Q: The target is a SnoaL-like domain-containing protein from Ktedonobacterales: MVSQKVIRAAIEAYFSANNALDVEGFVNAFAPDASMYNVAEISPITGHEAIRQVARQMLLPCEETAVTMDKIFITGNGAAIFYSGHLTAKNGRTAQVEGIDVFEVNDEGKIQSIRLYFGPNPAVAALYEEAAK

The starting design is a 90-residue minibinder: SDFDVDLDFDTDDETVKSFLRLLRRALRAVLEDPSPSNFFFLSFIFQHLRQYVDSLEENNEGLDPEEFERFEEFFEEFEEELKEYRRENS

Structure prediction before any mutation:
Amino acid sequence: MVSQKVIRAAIEAYFSANNALDVEGFVNAFAPDASMYNVAEISPITGHEAIRQVARQMLLPCEETAVTMDKIFITGNGAAIFYSGHLTAKNGRTAQVEGIDVFEVNDEGKIQSIRLYFGPNPAVAALYEEAAK
Amino acid sequence: SDFDVDLDFDTDDETVKSFLRLLRRALRAVLEDPSPSNFFFLSFIFQHLRQYVDSLEENNEGLDPEEFERFEEFFEEFEEELKEYRRENS
């Protein structure tokens, strides 16, 4: 079991890379064989290359990401984080965002898994739309 | 293609229209390249659309019961087809 300080540092690295729009920093927060989940039975992806492609799809359209960890609950090697903030896309659209990320951190201080729980957000569609012709 | 779900919904809700446009684009990406990241993004958009429609019903905001029932049938069918398609192309 790793310390709470190590678990917190791993999760902080994830959010810091996200807020810096740093694709490789995002990938490096994960274990080489880590998994990401957003829709349980149909969506887990595994490994740095798949995680890199997700990060590129999600972060490269953004001009600014400003997300804060509002609440952090750590138990064992896992943690649940309530986050909130805003995103600004390169297309000029913005969204207020919030959700819960549930992490498992391995003995090397890397994210072994993340499960994404996000609420209804009508503004998200606009972030990923192409600019008007 | 085995992924045969009708995405032509008649709706007045601009947010639903926006999510449907993204869903069609994301589905096309999966059909052309069934990579893990394309499935992840498709699932992300699908979940957002589902949650938004559920919130409209929950808050009694602009969906009648028949319209909501059509969306629920669509969501169940889409999820089932997506799981099957991923299994066949993983």

Where do they meet?

A: Binder helix 2 lies across a largely hydrophobic surface that includes target Met36, Ile45, Val54, Met58, Leu116 and Phe118. Helix 1 follows the target from Pro122 to Glu129, and helix 3 meets the target loop around Ile42. All structures and outcomes here are computed rather than measured.

Q: Round 1 changes the binder with Gln51Arg/Arg86His. What happens?

A: Gln51 touches target Phe118 and Pro120 and hydrogen-bonds to the Phe118 backbone. Arg86 touches target Ile42 and Ser43 and bonds to that loop's backbone. The pair is predicted to be beneficial and becomes the baseline. Arg51 rests on target Gly119 and Pro120, while His86 stays against the loop. The backbone bonds disappear, so the contacts don't readily explain the gain.

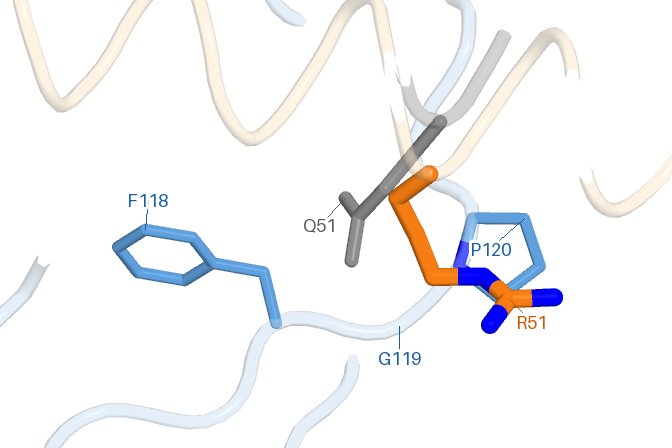
Gln51Arg by target Phe118, Gly119 and Pro120, with the old side chain gray, the new one orange and target residues blue. Throughout, dashed lines are the polar contacts of just the one model drawn; the discussion ignores those that don't recur across predictions.

Q: What about Arg51Trp in round 2, replacing the arginine on target Gly119 and Pro120?

A: It is predicted to be strongly deleterious. Tryptophan keeps both neighbors and adds target Phe118, but binder His48 loses target Asn121. A bulky, rigid ring may fit this edge poorly.

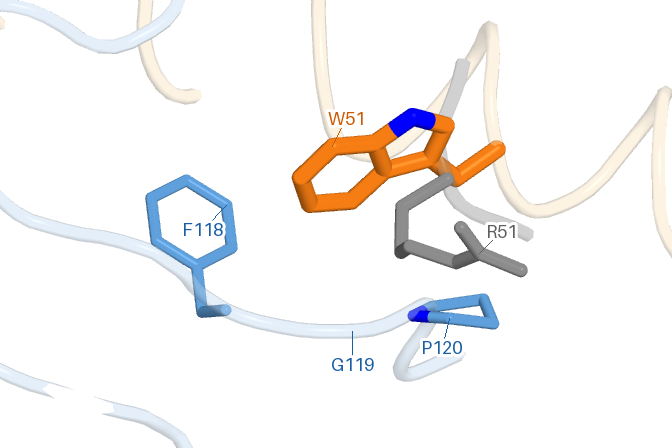
Arg51Trp by target Phe118, Gly119 and Pro120.

Q: And Leu22Phe/Tyr52Arg in round 3?

A: Leu22 sits against target Ala125 and Tyr128, and Tyr52 against target Pro122. The pair underperforms badly in silico. The complex is too uncertain to assign new contacts, so neither substitution can be singled out.

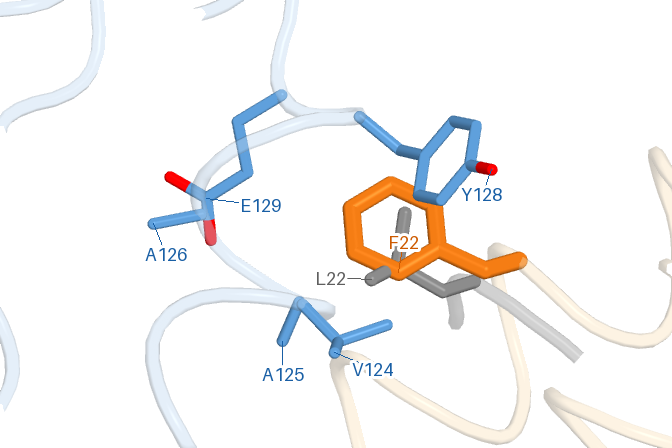
Leu22Phe near target Ala125, Tyr128 and Glu129.

Q: How does round 4, Phe19Tyr/Leu82Val, fare?

A: Phe19 touches target Pro122 and Ala125, and Leu82 touches target Ile42. The change is predicted to destabilize the complex. Val82 keeps its partner, while Tyr19 trades Pro122 for a hydrogen bond to the target Asn121 backbone, perhaps a poor exchange for nonpolar packing.

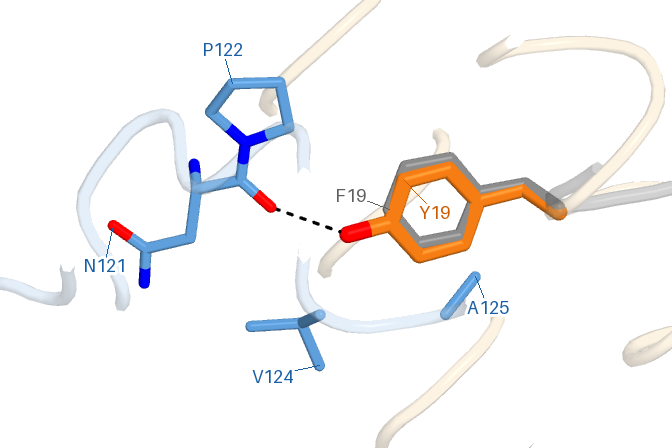
Phe19Tyr near target Asn121, Pro122 and Ala125.

Q: Round 5 brings Ser37Gln/His48Trp to helix 2. With what result?

A: Ser37 lies against target Gln53 and Val54; His48 meets target Phe118 and Val124 and hydrogen-bonds to Asn121. The substitutions are predicted to be damaging. Gln37 loses Val54, and Trp48 reaches target Met58 and Tyr128 but gives up Asn121. Binder Phe19, Phe40 and Phe44 all shed contacts, suggesting that added bulk disturbs the fit.

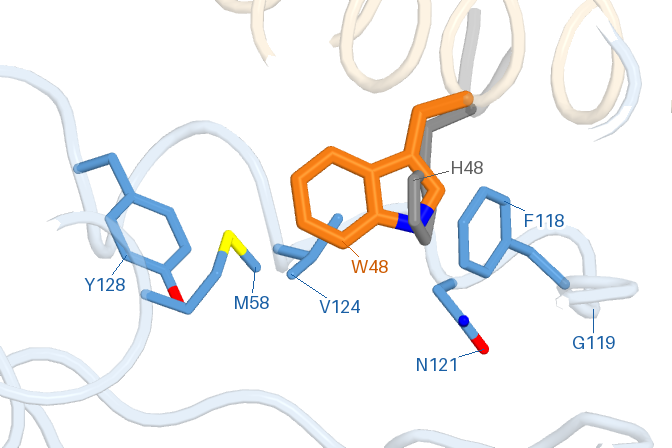
His48Trp among target Met58, Phe118, Asn121 and Tyr128.

Q: What does Ser37Phe/Phe41Gln do in round 6?

A: Ser37 again starts on target Gln53 and Val54, while Phe41 spans target Gln57, Met58 and Tyr128. This design underperforms in silico. Phe37 adds Gln57, but Gln41 only grazes it. Losing the ring that bridges two target helices is a likely cost.

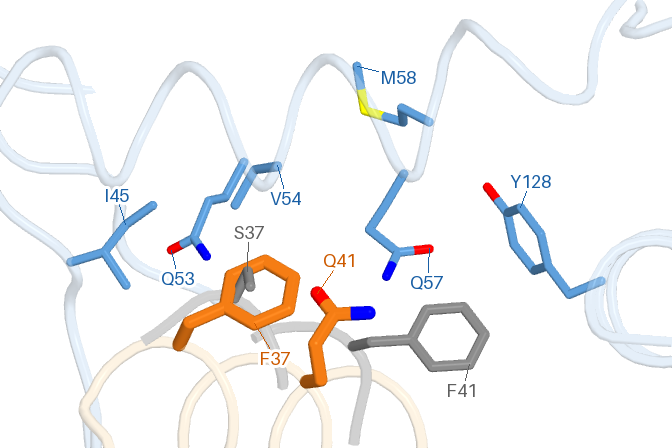
Ser37Phe/Phe41Gln near target Gln53, Gln57, Met58 and Tyr128.

Q: Round 7 is Ser18Gly alone. What does the serine do?

A: It hydrogen-bonds from helix 1 to target Glu129. Replacing it is predicted to be neutral, and the baseline stays. Glycine just brushes target Ala125 and Glu129, so the bond appears dispensable.

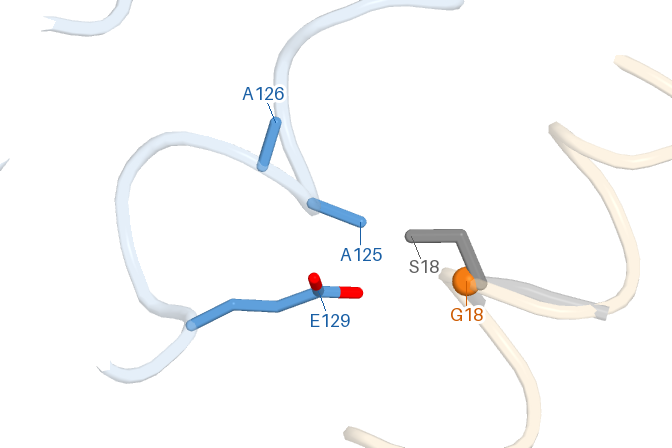
Ser18Gly beside target Ala125, Ala126 and Glu129.

Q: And round 8, Phe40Trp/Phe41Asn?

A: Phe40 nestles among target Met36, Asn38, Ile45, Val54 and Leu116, and Phe41 covers target Gln57, Met58 and Tyr128. The pair is predicted to be deleterious. Trp40 keeps its neighbors and adds target Tyr37, though its backbone no longer bonds to Asn38. Asn41 scarcely reaches Gln57. As in round 6, a polar side chain at 41 probably leaves hydrophobic surface uncovered.

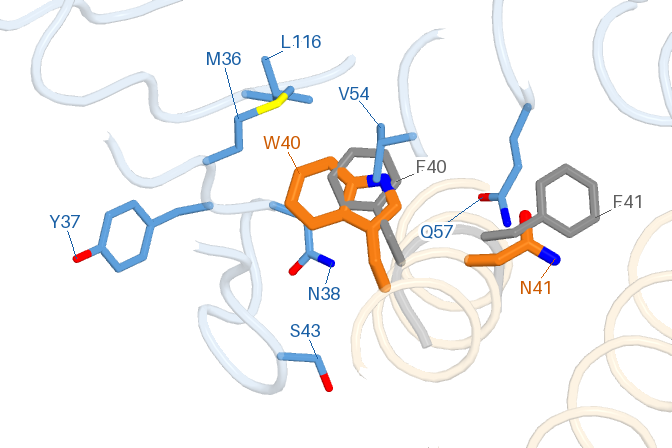
Phe40Trp/Phe41Asn among target Met36, Tyr37, Asn38 and Gln57.

Q: Round 9 combines Phe40Ile/Phe44Tyr/Gln47Leu. What follows?

A: Phe40 fills that same pocket, Phe44 touches target Met58, Phe118, Val124 and Tyr128, and Gln47 also meets Phe118. Together they are predicted to destabilize the complex when substituted this way. Ile40 retains only target Ile45 and Val54, Tyr44 loses Phe118, and Leu47 adds target Ala40. An underfilled pocket is one plausible cause.

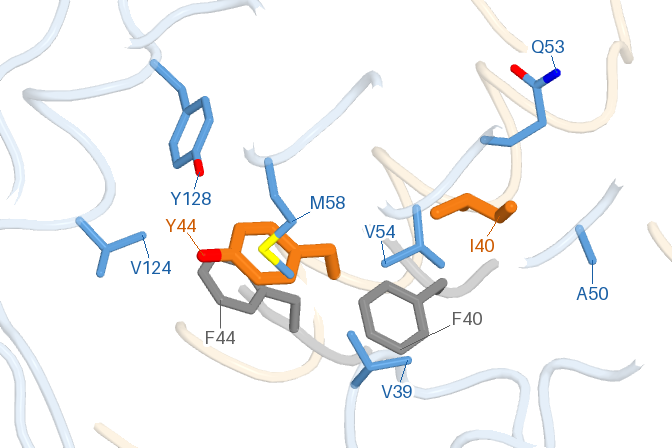
Phe40Ile/Phe44Tyr near target Val54, Met58, Val124 and Tyr128.

Q: In round 10, Leu22Val replaces the leucine on target Ala125 and Tyr128. How does it compare?

A: It is predicted to be advantageous and joins the baseline. Valine keeps both partners and adds target Glu129, while binder Phe19 gains target Val124. The shorter hydrophobic side chain may let helix 1 settle more comfortably.

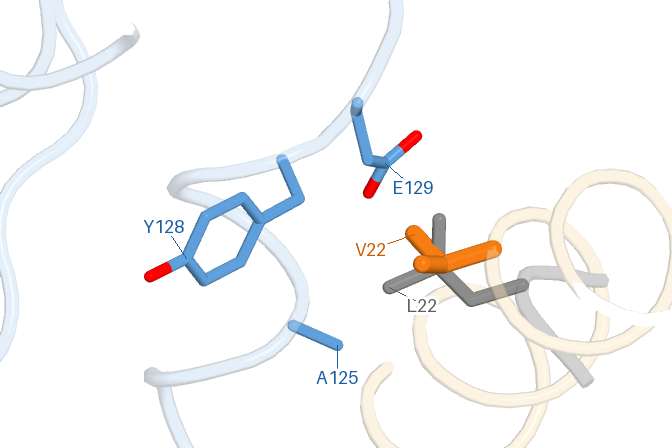
Leu22Val beside target Ala125, Tyr128 and Glu129.

Q: What about Phe19His in round 11?

A: Phe19 now touches target Pro122, Val124 and Ala125. Histidine is predicted to be tolerated, with no clear gain, and is not carried forward. It loses Val124 but holds Pro122 and Ala125, so a smaller, more polar ring seems sufficient.

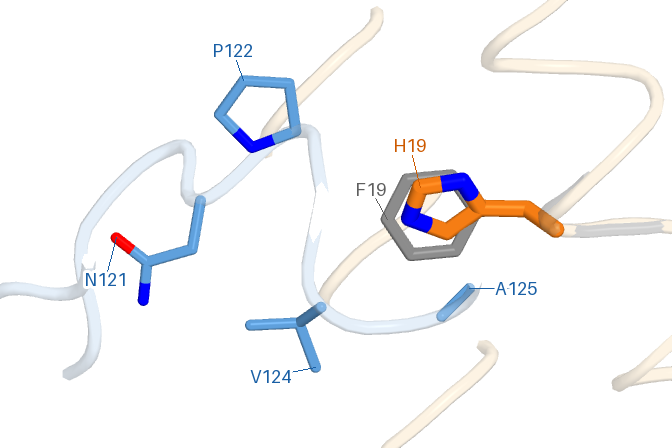
Phe19His near target Pro122, Val124 and Ala125.

Q: And Thr15Gln/Arg51Met in round 12?

A: Thr15 rests on target Pro122, and Arg51 on target Gly119 and Pro120. The design roughly matches the baseline in silico and is set aside. Gln15 makes only glancing contact, while Met51 lies on target Phe118 and Gly119. A positive charge at 51 appears unnecessary.

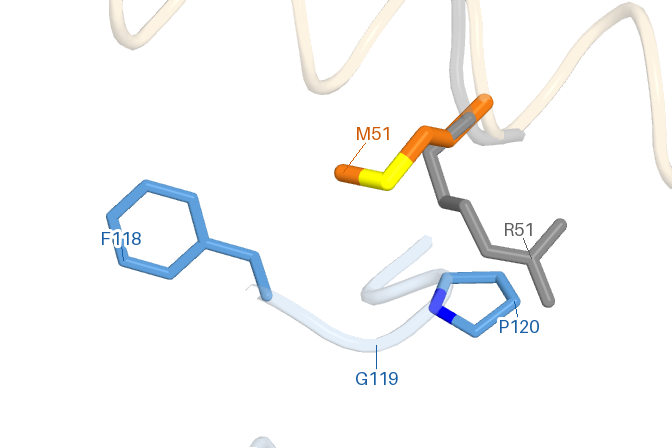
Arg51Met by target Phe118, Gly119 and Pro120.

Q: Round 13 is Thr15Val/Phe44Trp. What changes?

A: Thr15 starts on target Pro122, and Phe44 on target Met58 and Phe118. The pair is predicted to be neutral, leaving the baseline as it is. Val15 keeps Pro122, and Trp44 adds target Val124 and Tyr128. Binder Phe40 loses target Leu116, which may offset the larger ring's reach.

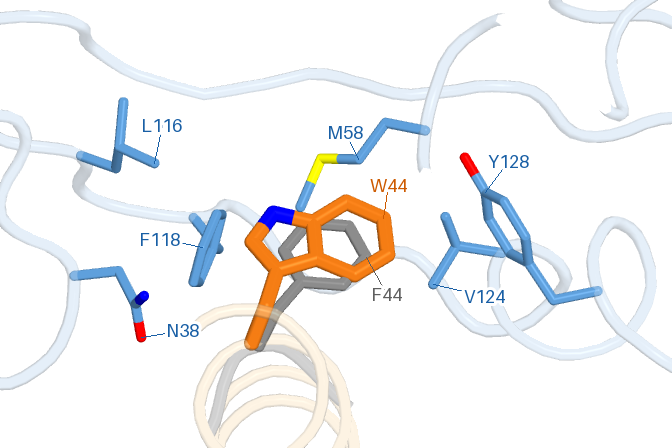
Phe44Trp among target Met58, Leu116, Phe118 and Tyr128.

Q: What of Phe44Trp/His86Lys in round 14?

A: Phe44 has the same partners, and His86 touches target Ile42 and Ser43. This is predicted to be tolerated, without displacing the baseline. Trp44 again adds target Val124 and Tyr128, while Lys86 merely skims Ser43. Position 44 seems to accept either ring, though opposing effects could cancel.

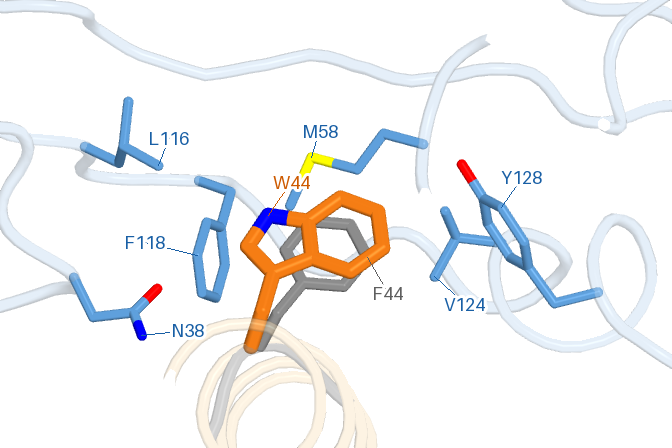
Phe44Trp near target Met58, Phe118, Val124 and Tyr128.

Q: Round 15 introduces Pro36Asp/Lys83Arg. Where do those sit?

A: Pro36, in helix 2, touches target Ile45; Lys83, in helix 3, has no consistent partner. The predicted effect is neutral, so neither is kept. Asp36 still meets Ile45 and Arg83 grazes target Ile42, suggesting that both positions are peripheral.

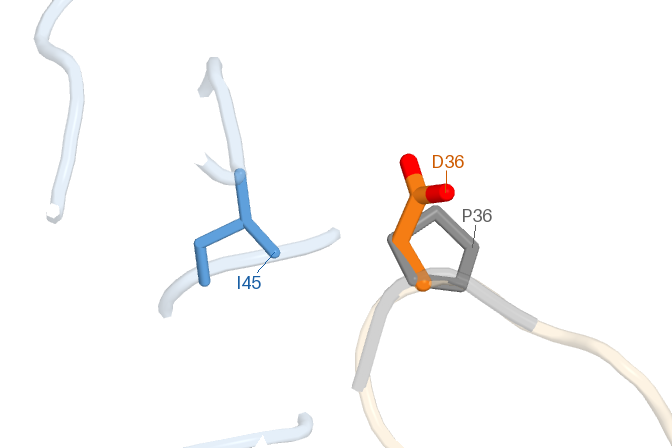
Pro36Asp beside target Ile45.

Q: How does Phe40Ile/Phe44His/Lys83Gln do in round 16?

A: Phe40 occupies its pocket, Phe44 covers target Met58 and Phe118, and Lys83 remains unengaged. The combination is predicted to be severely damaging. Ile40 again holds only target Ile45 and Val54, and His44 loses Phe118. His44 and Gln83 bond to the backbones of target Val39 and Glu41, respectively, but this apparently cannot replace the lost hydrophobic packing.

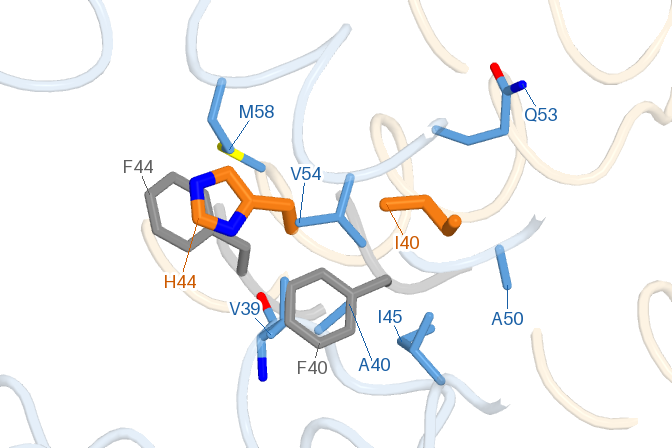
Phe40Ile/Phe44His near target Val39, Ile45, Val54 and Met58.

Q: And round 17, Phe19His/Leu31Lys/Arg51Gln?

A: Phe19 touches target Pro122, Val124 and Ala125, Leu31 makes no lasting target contact, and Arg51 lies on target Gly119 and Pro120. The trio is predicted to stabilize the complex and becomes the baseline. Gln51 recovers its packing and backbone bond with target Phe118, His19 keeps Pro122 and Ala125, and Lys31 stays unengaged. Binder Lys83 also forms a salt bridge with target Glu41. Since Phe19His alone is neutral, glutamine's return is a plausible explanation, but it is not isolated.

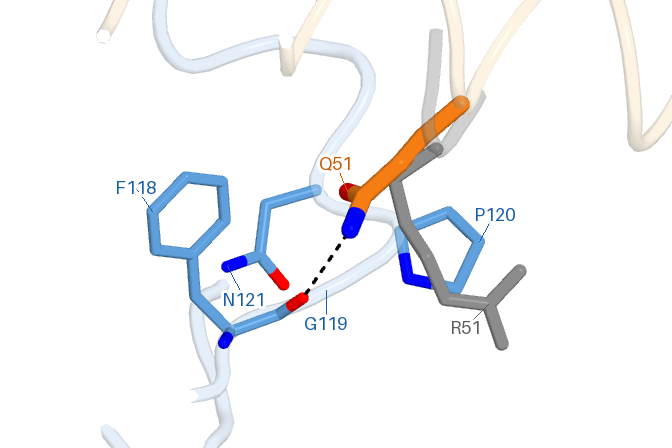
Arg51Gln by target Phe118, Gly119, Pro120 and Asn121.

Q: What does His19Leu/Gln51Ser/His86Met do in round 18?

A: His19 and Gln51 have the contacts just described, and His86 touches target Ile42 and hydrogen-bonds to target Ser43. The design greatly underperforms in silico. On the target, Leu19 retains only Ala125, Ser51 only Pro120, and Met86 only Ile42. Thinner packing and lost hydrogen bonds probably share the blame.

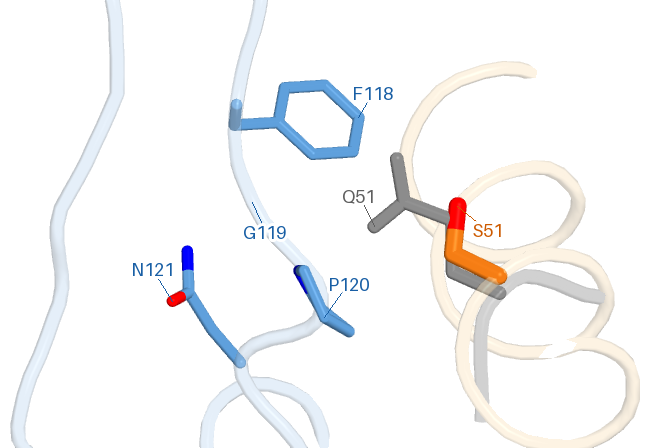
Gln51Ser by target Phe118, Gly119, Pro120 and Asn121.

Q: Which design comes out best overall?

A: The round 17 design, which far outperforms the start in silico and has a confidently predicted interface. It carries Phe19His/Leu22Val/Leu31Lys/Arg86His, with position 51 back at glutamine: SDFDVDLDFDTDDETVKSHLRVLRRALRAVKEDPSPSNFFFLSFIFQHLRQYVDSLEENNEGLDPEEFERFEEFFEEFEEELKEYHRENS

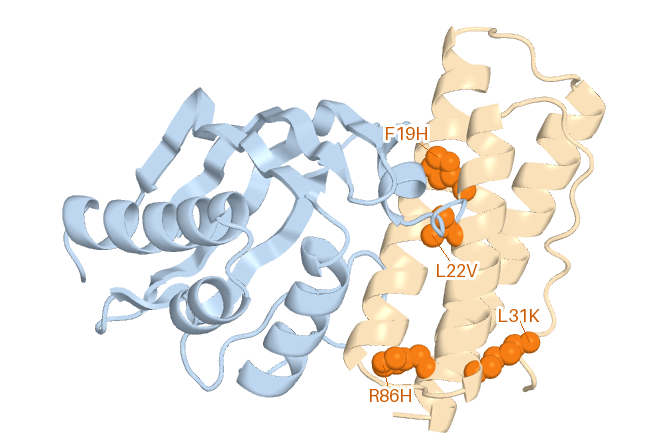
The final complex, with the target pale blue, the binder pale orange and side chains that differ from the start as orange spheres.

Q: So what does this target want from a binder?

A: The predictions favor an aromatic core on binder helix 2: Phe40 in the pocket by target Met36 and Leu116, Phe41 across target Met58 and Tyr128, and phenylalanine or tryptophan at 44 against target Phe118. Around that core they favor a small Ser37, His48, and a Gln51 that reaches the target backbone.

On helix 1, they favor compact Val22, the only isolated gain, and phenylalanine or histidine at 19 against target Pro122. The best design also pairs binder Arg21 and Lys83 with target Glu129 and Glu41, and binder His86 with target Ser43.

They disfavor tryptophan at 51. Less certainly, because the substitutions come in groups, they also disfavor isoleucine at 40, polar amides at 41, and extra bulk at 22, 37 or 48. Added hydrogen bonds do not appear to compensate for losing the core's aromatic packing.